# A nanobody against a bacterial zinc ribbon protein

The site on this bacterial zinc ribbon domain-containing protein poses a problem of mixed chemistry. Its helices expose isoleucine, valine and methionine right beside glutamates, serines and a loop arginine. A binder has to cover the nonpolar surface while making up for the water it strips from the polar groups. Here the binder is a 122-residue nanobody. All structures and changes in binding are computed predictions, not measurements.

Target sequence: MMKTCAYCSEILDDSVMECPKCGRSMFIQTRTKAPSAGVSLKEDMALPKRTLSDLHLDILELLSEQRDFVNASQFIMSLPLENESQAQTAVMAIEEMVGAGLIEVKGRSKIRISPKGKETYDREKDLVGPE

Starting nanobody: QVQLQESGGGSVQAGGSLKLSCAASGRIYYINDMGWFRQAPGQDREFVATIFLFGGTDYADSVKGRFTISRDNAKNTGYLQMNSLKPEDTAVYYCAAEVFEDPGSSGLEVYWGQGTQVTVSS

The predicted pose of the binder on its target:
Amino acid sequence: MMKTCAYCSEILDDSVMECPKCGRSMFIQTRTKAPSAGVSLKEDMALPKRTLSDLHLDILELLSEQRDFVNASQFIMSLPLENESQAQTAVMAIEEMVGAGLIEVKGRSKIRISPKGKETYDREKDLVGPE
Amino acid sequence: QVQLQESGGGSVQAGGSLKLSCAASGRIYYINDMGWFRQAPGQDREFVATIFLFGGTDYADSVKGRFTISRDNAKNTGYLQMNSLKPEDTAVYYCAAEVFEDPGSSGLEVYWGQGTQVTVSS
Repeated sequence: MMKTCAYCSEILDDSVMECPKCGRSMFIQTRTKAPSAGVSLKEDMALPKRTLSDLHLDILELLSEQRDFVNASQFIMSLPLENESQAQTAVMAIEEMVGAGLIEVKGRSKIRISPKGKETYDREKDLVGPE
Repeated sequence: QVQLQESGGGSVQAGGSLKLSCAASGRIYYINDMGWFRQAPGQDREFVATIFLFGGTDYADSVKGRFTISRDNAKNTGYLQMNSLKPEDTAVYYCAAEVFEDPGSSGLEVYWGQGTQVTVSS
């Protein structure tokens, strides 16, 4: 009997309650192997749920790839936005992260991931999405 | 396409307060800078205040400490709170916005409102 860790793909015996490789407790035993598996509440109890949405994390990831501040307008225009609703959602996500100190603003129009933002991204990028 | 509508103008006595609003409507992906300008009779249009997409602001020296610009990105609306008004503040106030209308455009387009009159009596 085998199951697979949803996060790191480690193949494990069904009796394993916590992946010995990554420390996570979500396993794929049936049907769909999904890196985006649902809410995970396991015996580790300390495995925190993600507080950021996929969009927040995508924005932080893209900003973390920059060496320095980037122009906010150009950054937003580079996102794969199909309509006004997606554009507004992206702007609101950035605004929320600026307010939370995850994104720094410099001068008129420059943004960068903050040290707090980088720490938050690294902590949350492999967690199960928020409820 | 995009339209800017100012509101909140009027007449007040010196020392009074007014709050102007600028509501943007139409096809808007987002608004970059929003600003307020004013024009008194016989004068050129002058800069009053600007607010950047994520909250930075700039003010003309003549209004610093008395005027506060703000915006609500969810509503595509900008505001100008004007306190301690002086007769010298009497002008038509114009809203301006840099609008990104869609991914196919080459950049930001600037739109202007029709203006709202502010009159400050001594």

Numbering runs sequentially along each chain, not by an antibody scheme. In the starting model, the binder's CDR1 sets R27 against target E84, Y29 along target residues L81 to E84, and Y30 on target S73, I76 and V91. In CDR2, F54 occupies a pocket lined by target A72, I76, I94 and E95. Binder D33 and F52 meet target R108, and F100 of CDR3 rests on target M77. Each step edits the best design so far, called the baseline, and is judged against it.

## The CDR1 contacts and the CDR2 pocket

The first step is Y29N in CDR1, and this variant is predicted to show weaker binding than the baseline. The tyrosine lies across target L81, E82, N83, E84 and A87 and hydrogen-bonds to the backbone of E82 and N83. Asparagine finds other backbone partners, target E84 and Q88, but gives up the packing. The nanobody also shifts, costing its Y30 a hydrogen bond to the backbone of target S73. A small amide probably cannot replace the buried surface, and the edit is dropped.

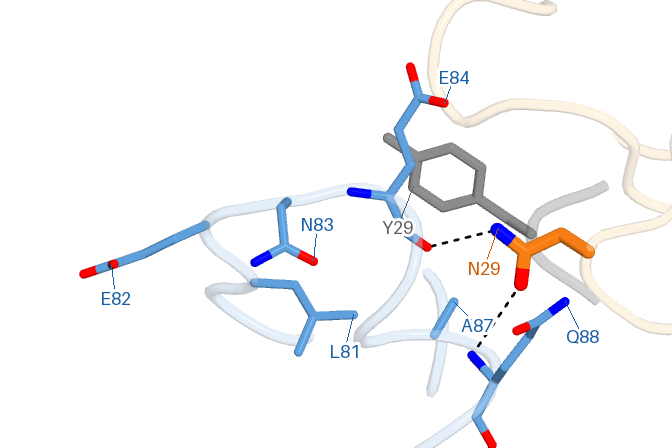
Y29N beside target L81 to E84, A87 and Q88, with the old side chain in gray, the new one in orange and target residues in blue. Only one of the repeated predictions is pictured each time, with dashes for its possible hydrogen bonds; the text counts only contacts that most of the models share.

Following R27N and Y29K, both in CDR1, the nanobody is predicted to bind more weakly. No reliable pose emerges, so we can only look at what is removed: the salt bridge from R27 to target E84, and the broad contact of the Y29 ring. Either loss could matter, and neither edit is kept.

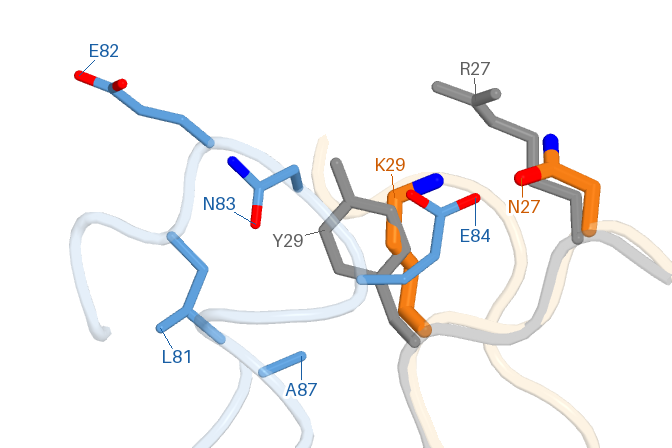
R27N and Y29K laid onto the earlier pose, near target L81 to E84 and A87.

For F54H in CDR2, the model expects binding to fall sharply. Phenylalanine fills the pocket between target A72, I76, I94 and E95, whereas the histidine variant cannot be placed with confidence. Imidazole is aromatic too, but smaller and much more polar, and is likely costly to bury among aliphatic side chains. The starting design remains the baseline.

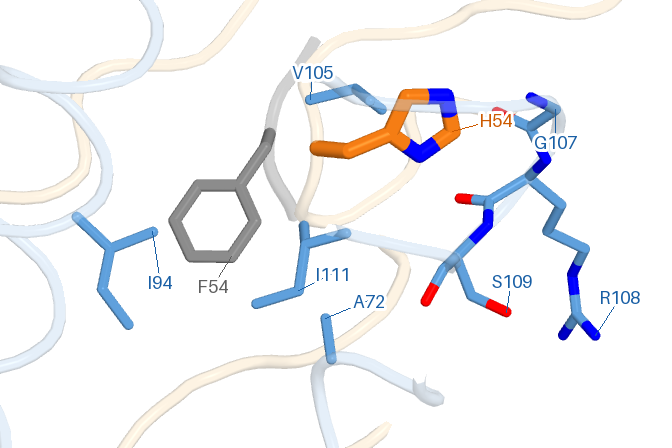
F54H laid onto the earlier pose, among target A72, I94, V105, S109 and I111.

Once Y29L and Y30F in CDR1 and S106P in CDR3 are made, the binder is expected to grip the target more tightly. L29 loses the tyrosine's hydrogen bonds but still lies against target N83, E84 and A87. F30 gives up hydrogen bonding to target S73, keeps its packing on S73, I76 and V91, and adds M77. The pose moves, bringing binder N32 against target S73, while P106 makes no lasting contact. A better nonpolar fit is plausible, though proline could also help by stiffening its loop. All three edits enter the baseline, with their separate effects unknown.

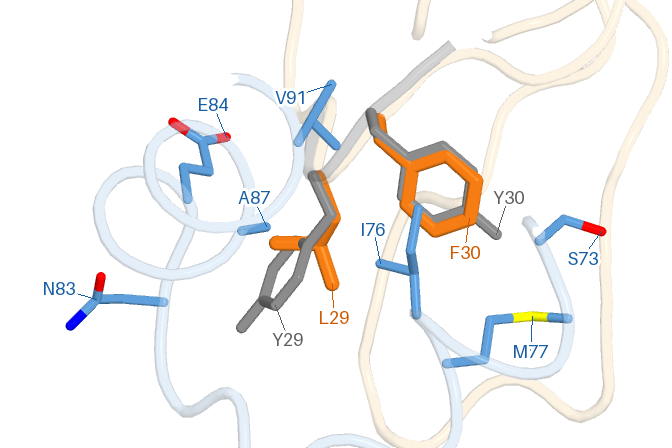
Y29L and Y30F against target S73, I76, M77, N83, E84, A87 and V91.

## The pocket and the surface around target M77

The variant with F54Y in CDR2 and F100Y in CDR3 is predicted to show stronger binding than this baseline. Y54 keeps the pocket contacts, reaches target V105 and hydrogen-bonds to the backbone of target V91, while its own backbone bonds to target S109. Y100 stays on target M77 and adds packing and a hydrogen bond at S73, from which binder N32 withdraws. Binder L29 now touches M77 as well, and the backbone of framework N73 bonds to target Q88. The hydroxyls seem to find partners without sacrificing ring packing, and the edits are carried forward as a pair.

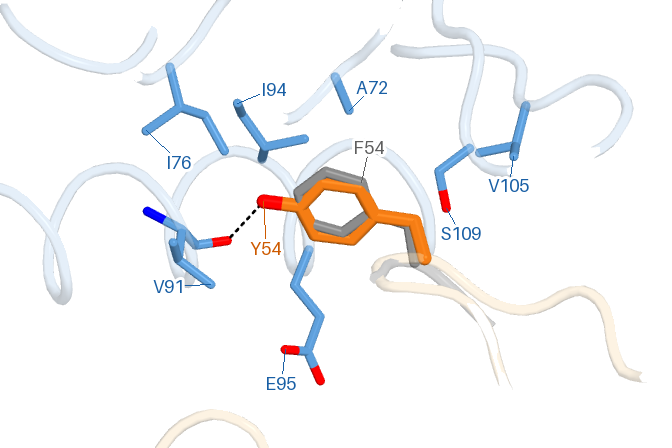
F54Y among target A72, I76, V91, I94, E95, V105 and S109.

Following L29A in CDR1 with L53V and Y54D in CDR2, predicted binding is far weaker. The variant has no trustworthy pose. In the baseline, L29 covers target M77, N83, E84 and A87, the L53 backbone bonds to target S109, and Y54 fills the pocket. A carboxylate in that pocket, close to target E95, is an obvious suspect, but shortening the leucines may also contribute. The edits are discarded.

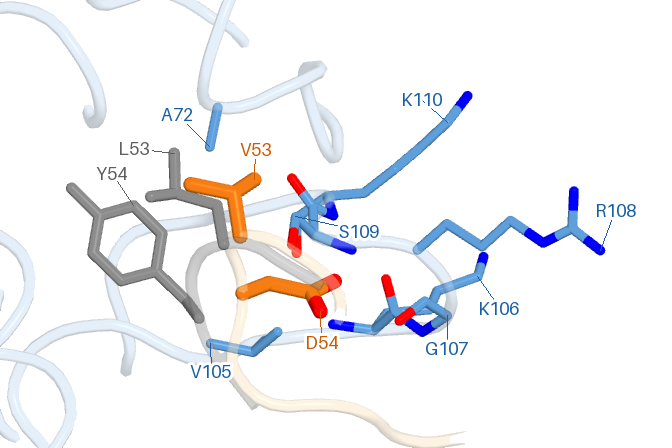
Y54D and L53V laid onto the earlier pose, near target A72 and V105 to K110.

For R27F in CDR1 with Y100H in CDR3, the model expects a steep fall in binding. It gives no dependable arrangement for the complex. By now R27 only grazes target E84, whereas Y100 engages target S73 and M77. That points toward the lost tyrosine, although an exposed phenylalanine could disturb CDR1. The baseline stands.

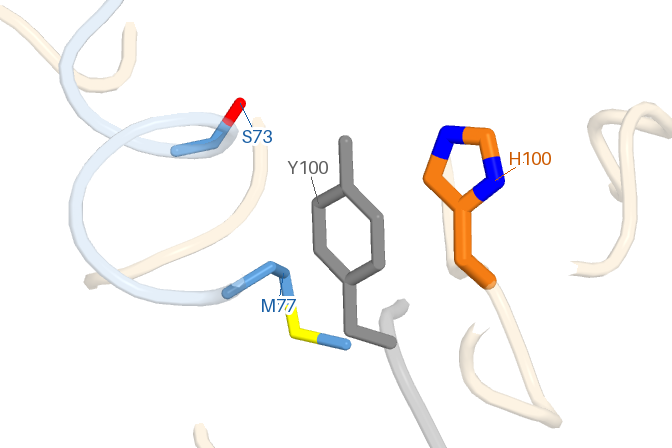
Y100H laid onto the earlier pose, beside target S73 and M77.

Once S105D is made in CDR3, the binder is predicted to hold the target more tightly. Serine and aspartate alike just brush target M77, so the contacts do not explain the gain. An effect on loop shape or overall charge is possible. D105 joins the baseline.

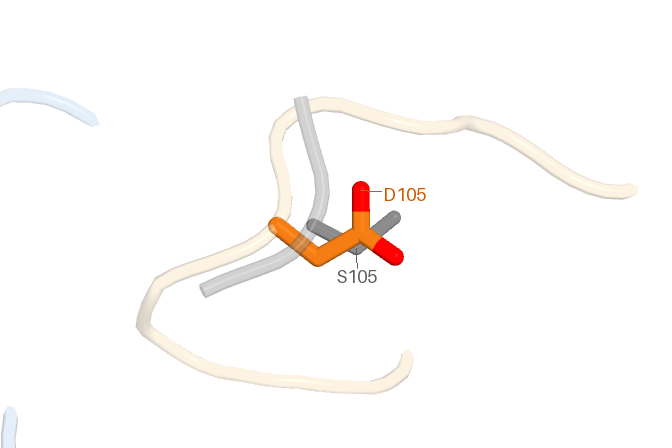
S105D on the binder, with no target residue close enough to be drawn.

## Target R108 and the neighbouring pocket

The F52Y variant is expected to show binding on par with the baseline. This CDR2 ring lies against target R108 before and after the edit. Tyrosine adds a hydrogen bond to the arginine, but binder D33 loses its salt bridge to the same residue. One polar interaction appears to be traded for another, and F52 stays.

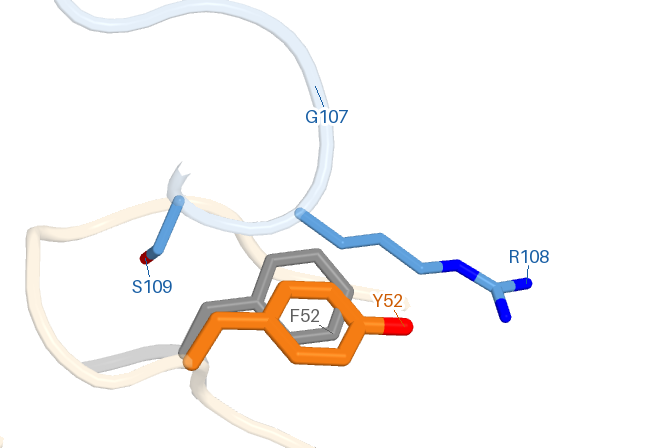
F52Y beside target G107, R108 and S109.

Following Y54V, the nanobody is modelled as binding more weakly. Valine touches target A72, V105, S109 and I111, but no longer reaches I76, I94 or E95, and the hydrogen bonds at this position disappear. The binder shifts, so that its G55 backbone bonds to target R108 and its N76 to target E84, while L29 leaves target M77, E84 and A87 for N83. Being nonpolar is apparently not enough without the reach of a ring. Y54 is retained.

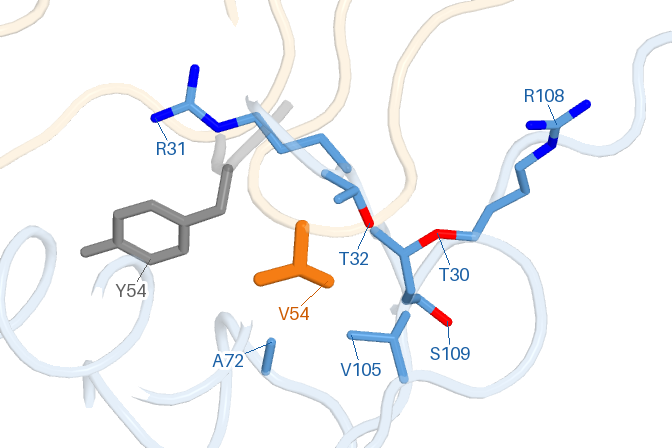
Y54V with the old binder laid onto the new pose, near target T30 to T32, A72, V105, R108 and S109.

For F52Y together with D102S in CDR3, the model expects binding to hold. Y52 again hydrogen-bonds to target R108 as the binder's D33 salt bridge is lost, and binder L29 slips off target E84. Residue 102 only skims target M77 as either aspartate or serine, which suggests that its charge matters little. Neither edit is adopted.

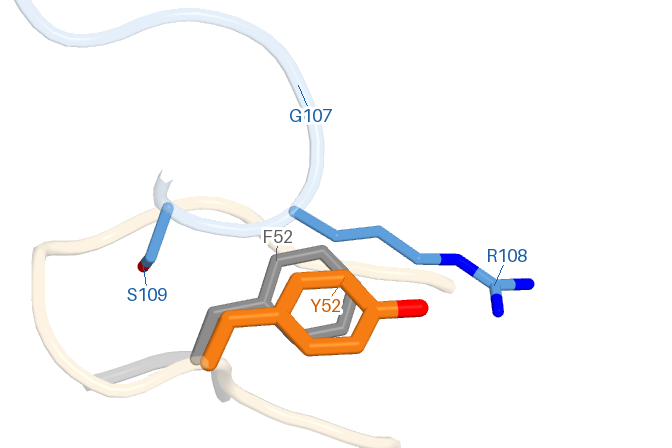
F52Y next to the target loop from G107 to S109.

Once Y54F and Y100Q are made, the binder is expected to grip more loosely. F54 still occupies the pocket, but without the hydrogen bonds to target V91 and S109 or the contact with target V105. Q100 keeps target M77 and loses S73. The pose shifts, and framework N73 lets go of target Q88. This fits a role for the tyrosines' polar contacts without telling us which matters more, and both tyrosines stay.

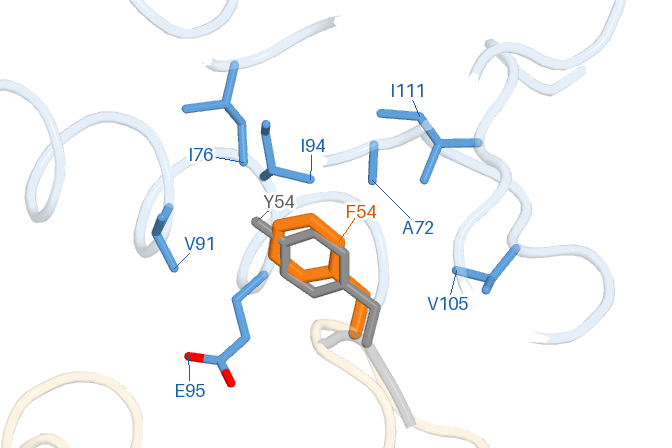
Y54F among target A72, I76, V91, I94, E95, V105 and I111.

The variant pairing F52Y with E101T in CDR3 is predicted to bind about as well as the baseline. Here Y52 simply rests on target R108, as phenylalanine does, and residue 101 has no persistent target contact in either form. The interface is essentially the same, and the baseline is unchanged.

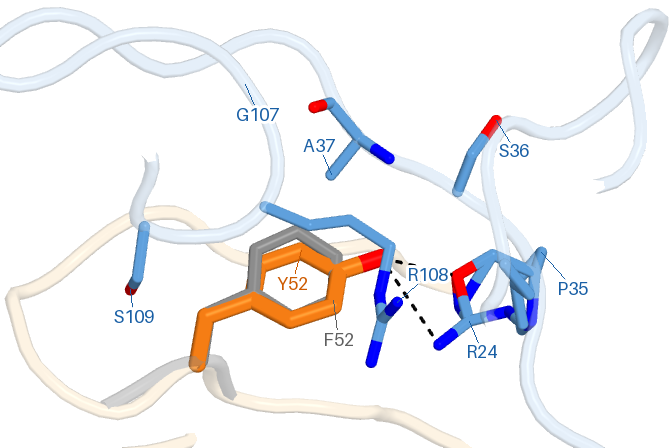
F52Y with the old binder laid onto the new pose, near target R24, P35 to A37 and G107 to S109.

## The helical face and its flanking loops

Following D33F, Y54K and Y100V, one in each CDR, the nanobody is predicted to bind far more weakly. The model cannot settle on a pose. These edits remove the salt bridge to target R108, put a charged amine where the pocket holds a ring, and shorten the side chain that spans target S73 and M77. Any of these could be damaging, and none is kept.

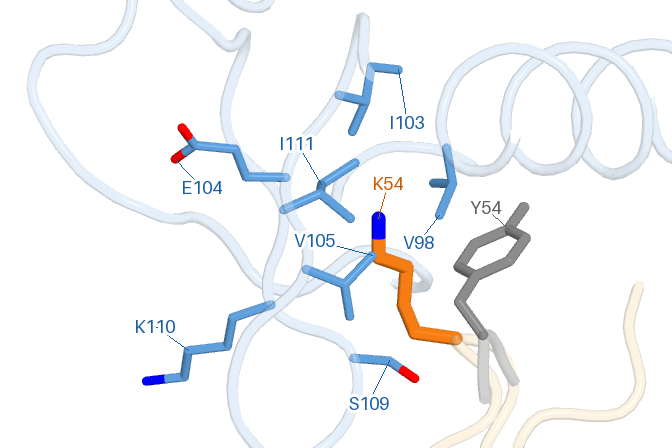
Y54K laid onto the earlier pose, near target V98, I103 to V105 and S109 to I111.

For F52Y and L53Q in CDR2 with P103F in CDR3, the model expects binding to drop a long way. The variant's placement is uncertain. Since F52Y alone is about neutral, suspicion falls on its companions. L53 bonds to target S109 through its backbone, which glutamine could also do unless the loop rearranges. P103 sits against target L81 and E82, where phenylalanine would add bulk and release proline's backbone constraint. The edits are set aside.

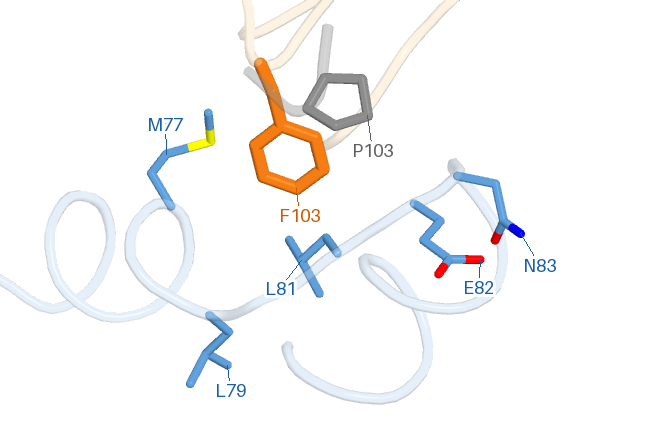
P103F laid onto the earlier pose, beside target M77, L79, L81, E82 and N83.

Once F30Y, F52D and D105L are made, again one per CDR, the predicted grip is far looser. There is no credible pose to inspect. F30Y returns a hydroxyl to the ring covering target S73, I76, M77 and V91. F52D removes the flat surface under target R108 and adds a carboxylate where binder D33 already supplies one. D105L replaces an aspartate that is predicted to help despite hardly meeting the target. The causes cannot be separated, and the baseline is kept.

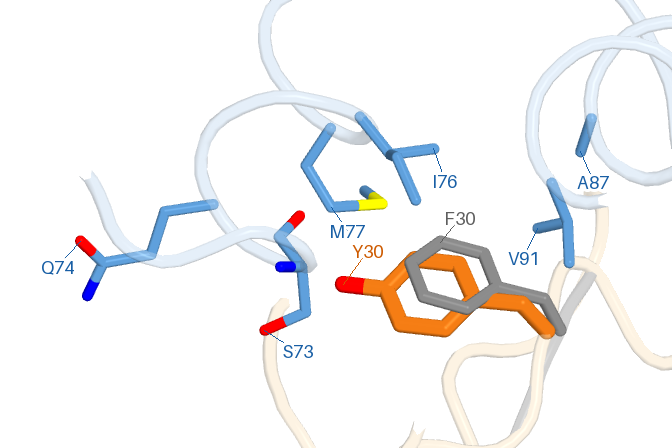
F30Y laid onto the earlier pose, among target S73, Q74, I76, M77, A87 and V91.

## The whole interface

The best design carries Y29L, Y30F, F54Y, F100Y, S105D and S106P. It is predicted to bind far better than the starting nanobody, and its interface is modelled with confidence.

Final nanobody: QVQLQESGGGSVQAGGSLKLSCAASGRILFINDMGWFRQAPGQDREFVATIFLYGGTDYADSVKGRFTISRDNAKNTGYLQMNSLKPEDTAVYYCAAEVYEDPGDPGLEVYWGQGTQVTVSS

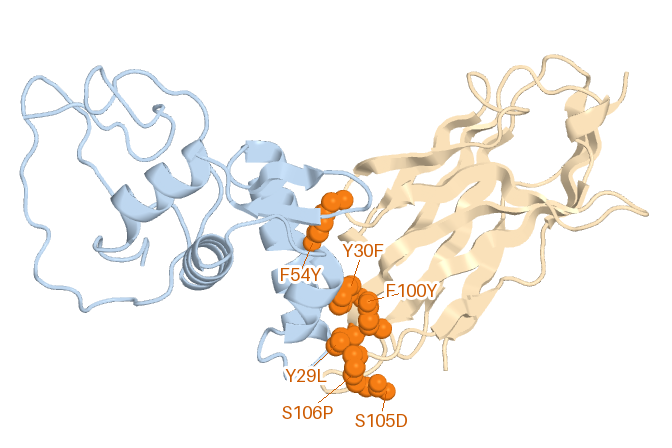
The final complex, with the target in pale blue, the binder in pale orange and side chains that differ from the start as orange spheres.

The predictions favor a large aromatic ring at binder position 54, preferably a tyrosine that fills the target's A72, I76 and I94 pocket and bonds to the V91 backbone. They favor tyrosine at 100 over target S73 and M77, and nonpolar leucine and phenylalanine at 29 and 30 along the helices, although these preferences come from grouped edits. Against target R108, either phenylalanine or tyrosine serves at 52, and the best design keeps the salt bridge from D33.

Around this core, the binder's L53 backbone meets target S109, P103 covers target L81 and E82, and framework N73 and A74 lean on the target helix from Q88 to E95. Aspartate is favored at binder position 105 for reasons the contacts leave open, while 101 and 102 appear to tolerate small polar residues. The predictions argue against histidine or valine at 54 and asparagine at 29. Less directly, they warn against a charge at 54 and against removing the rings at 52 or 100. On this site, polar groups seem to help most when they add to the packing and leave existing partners in place.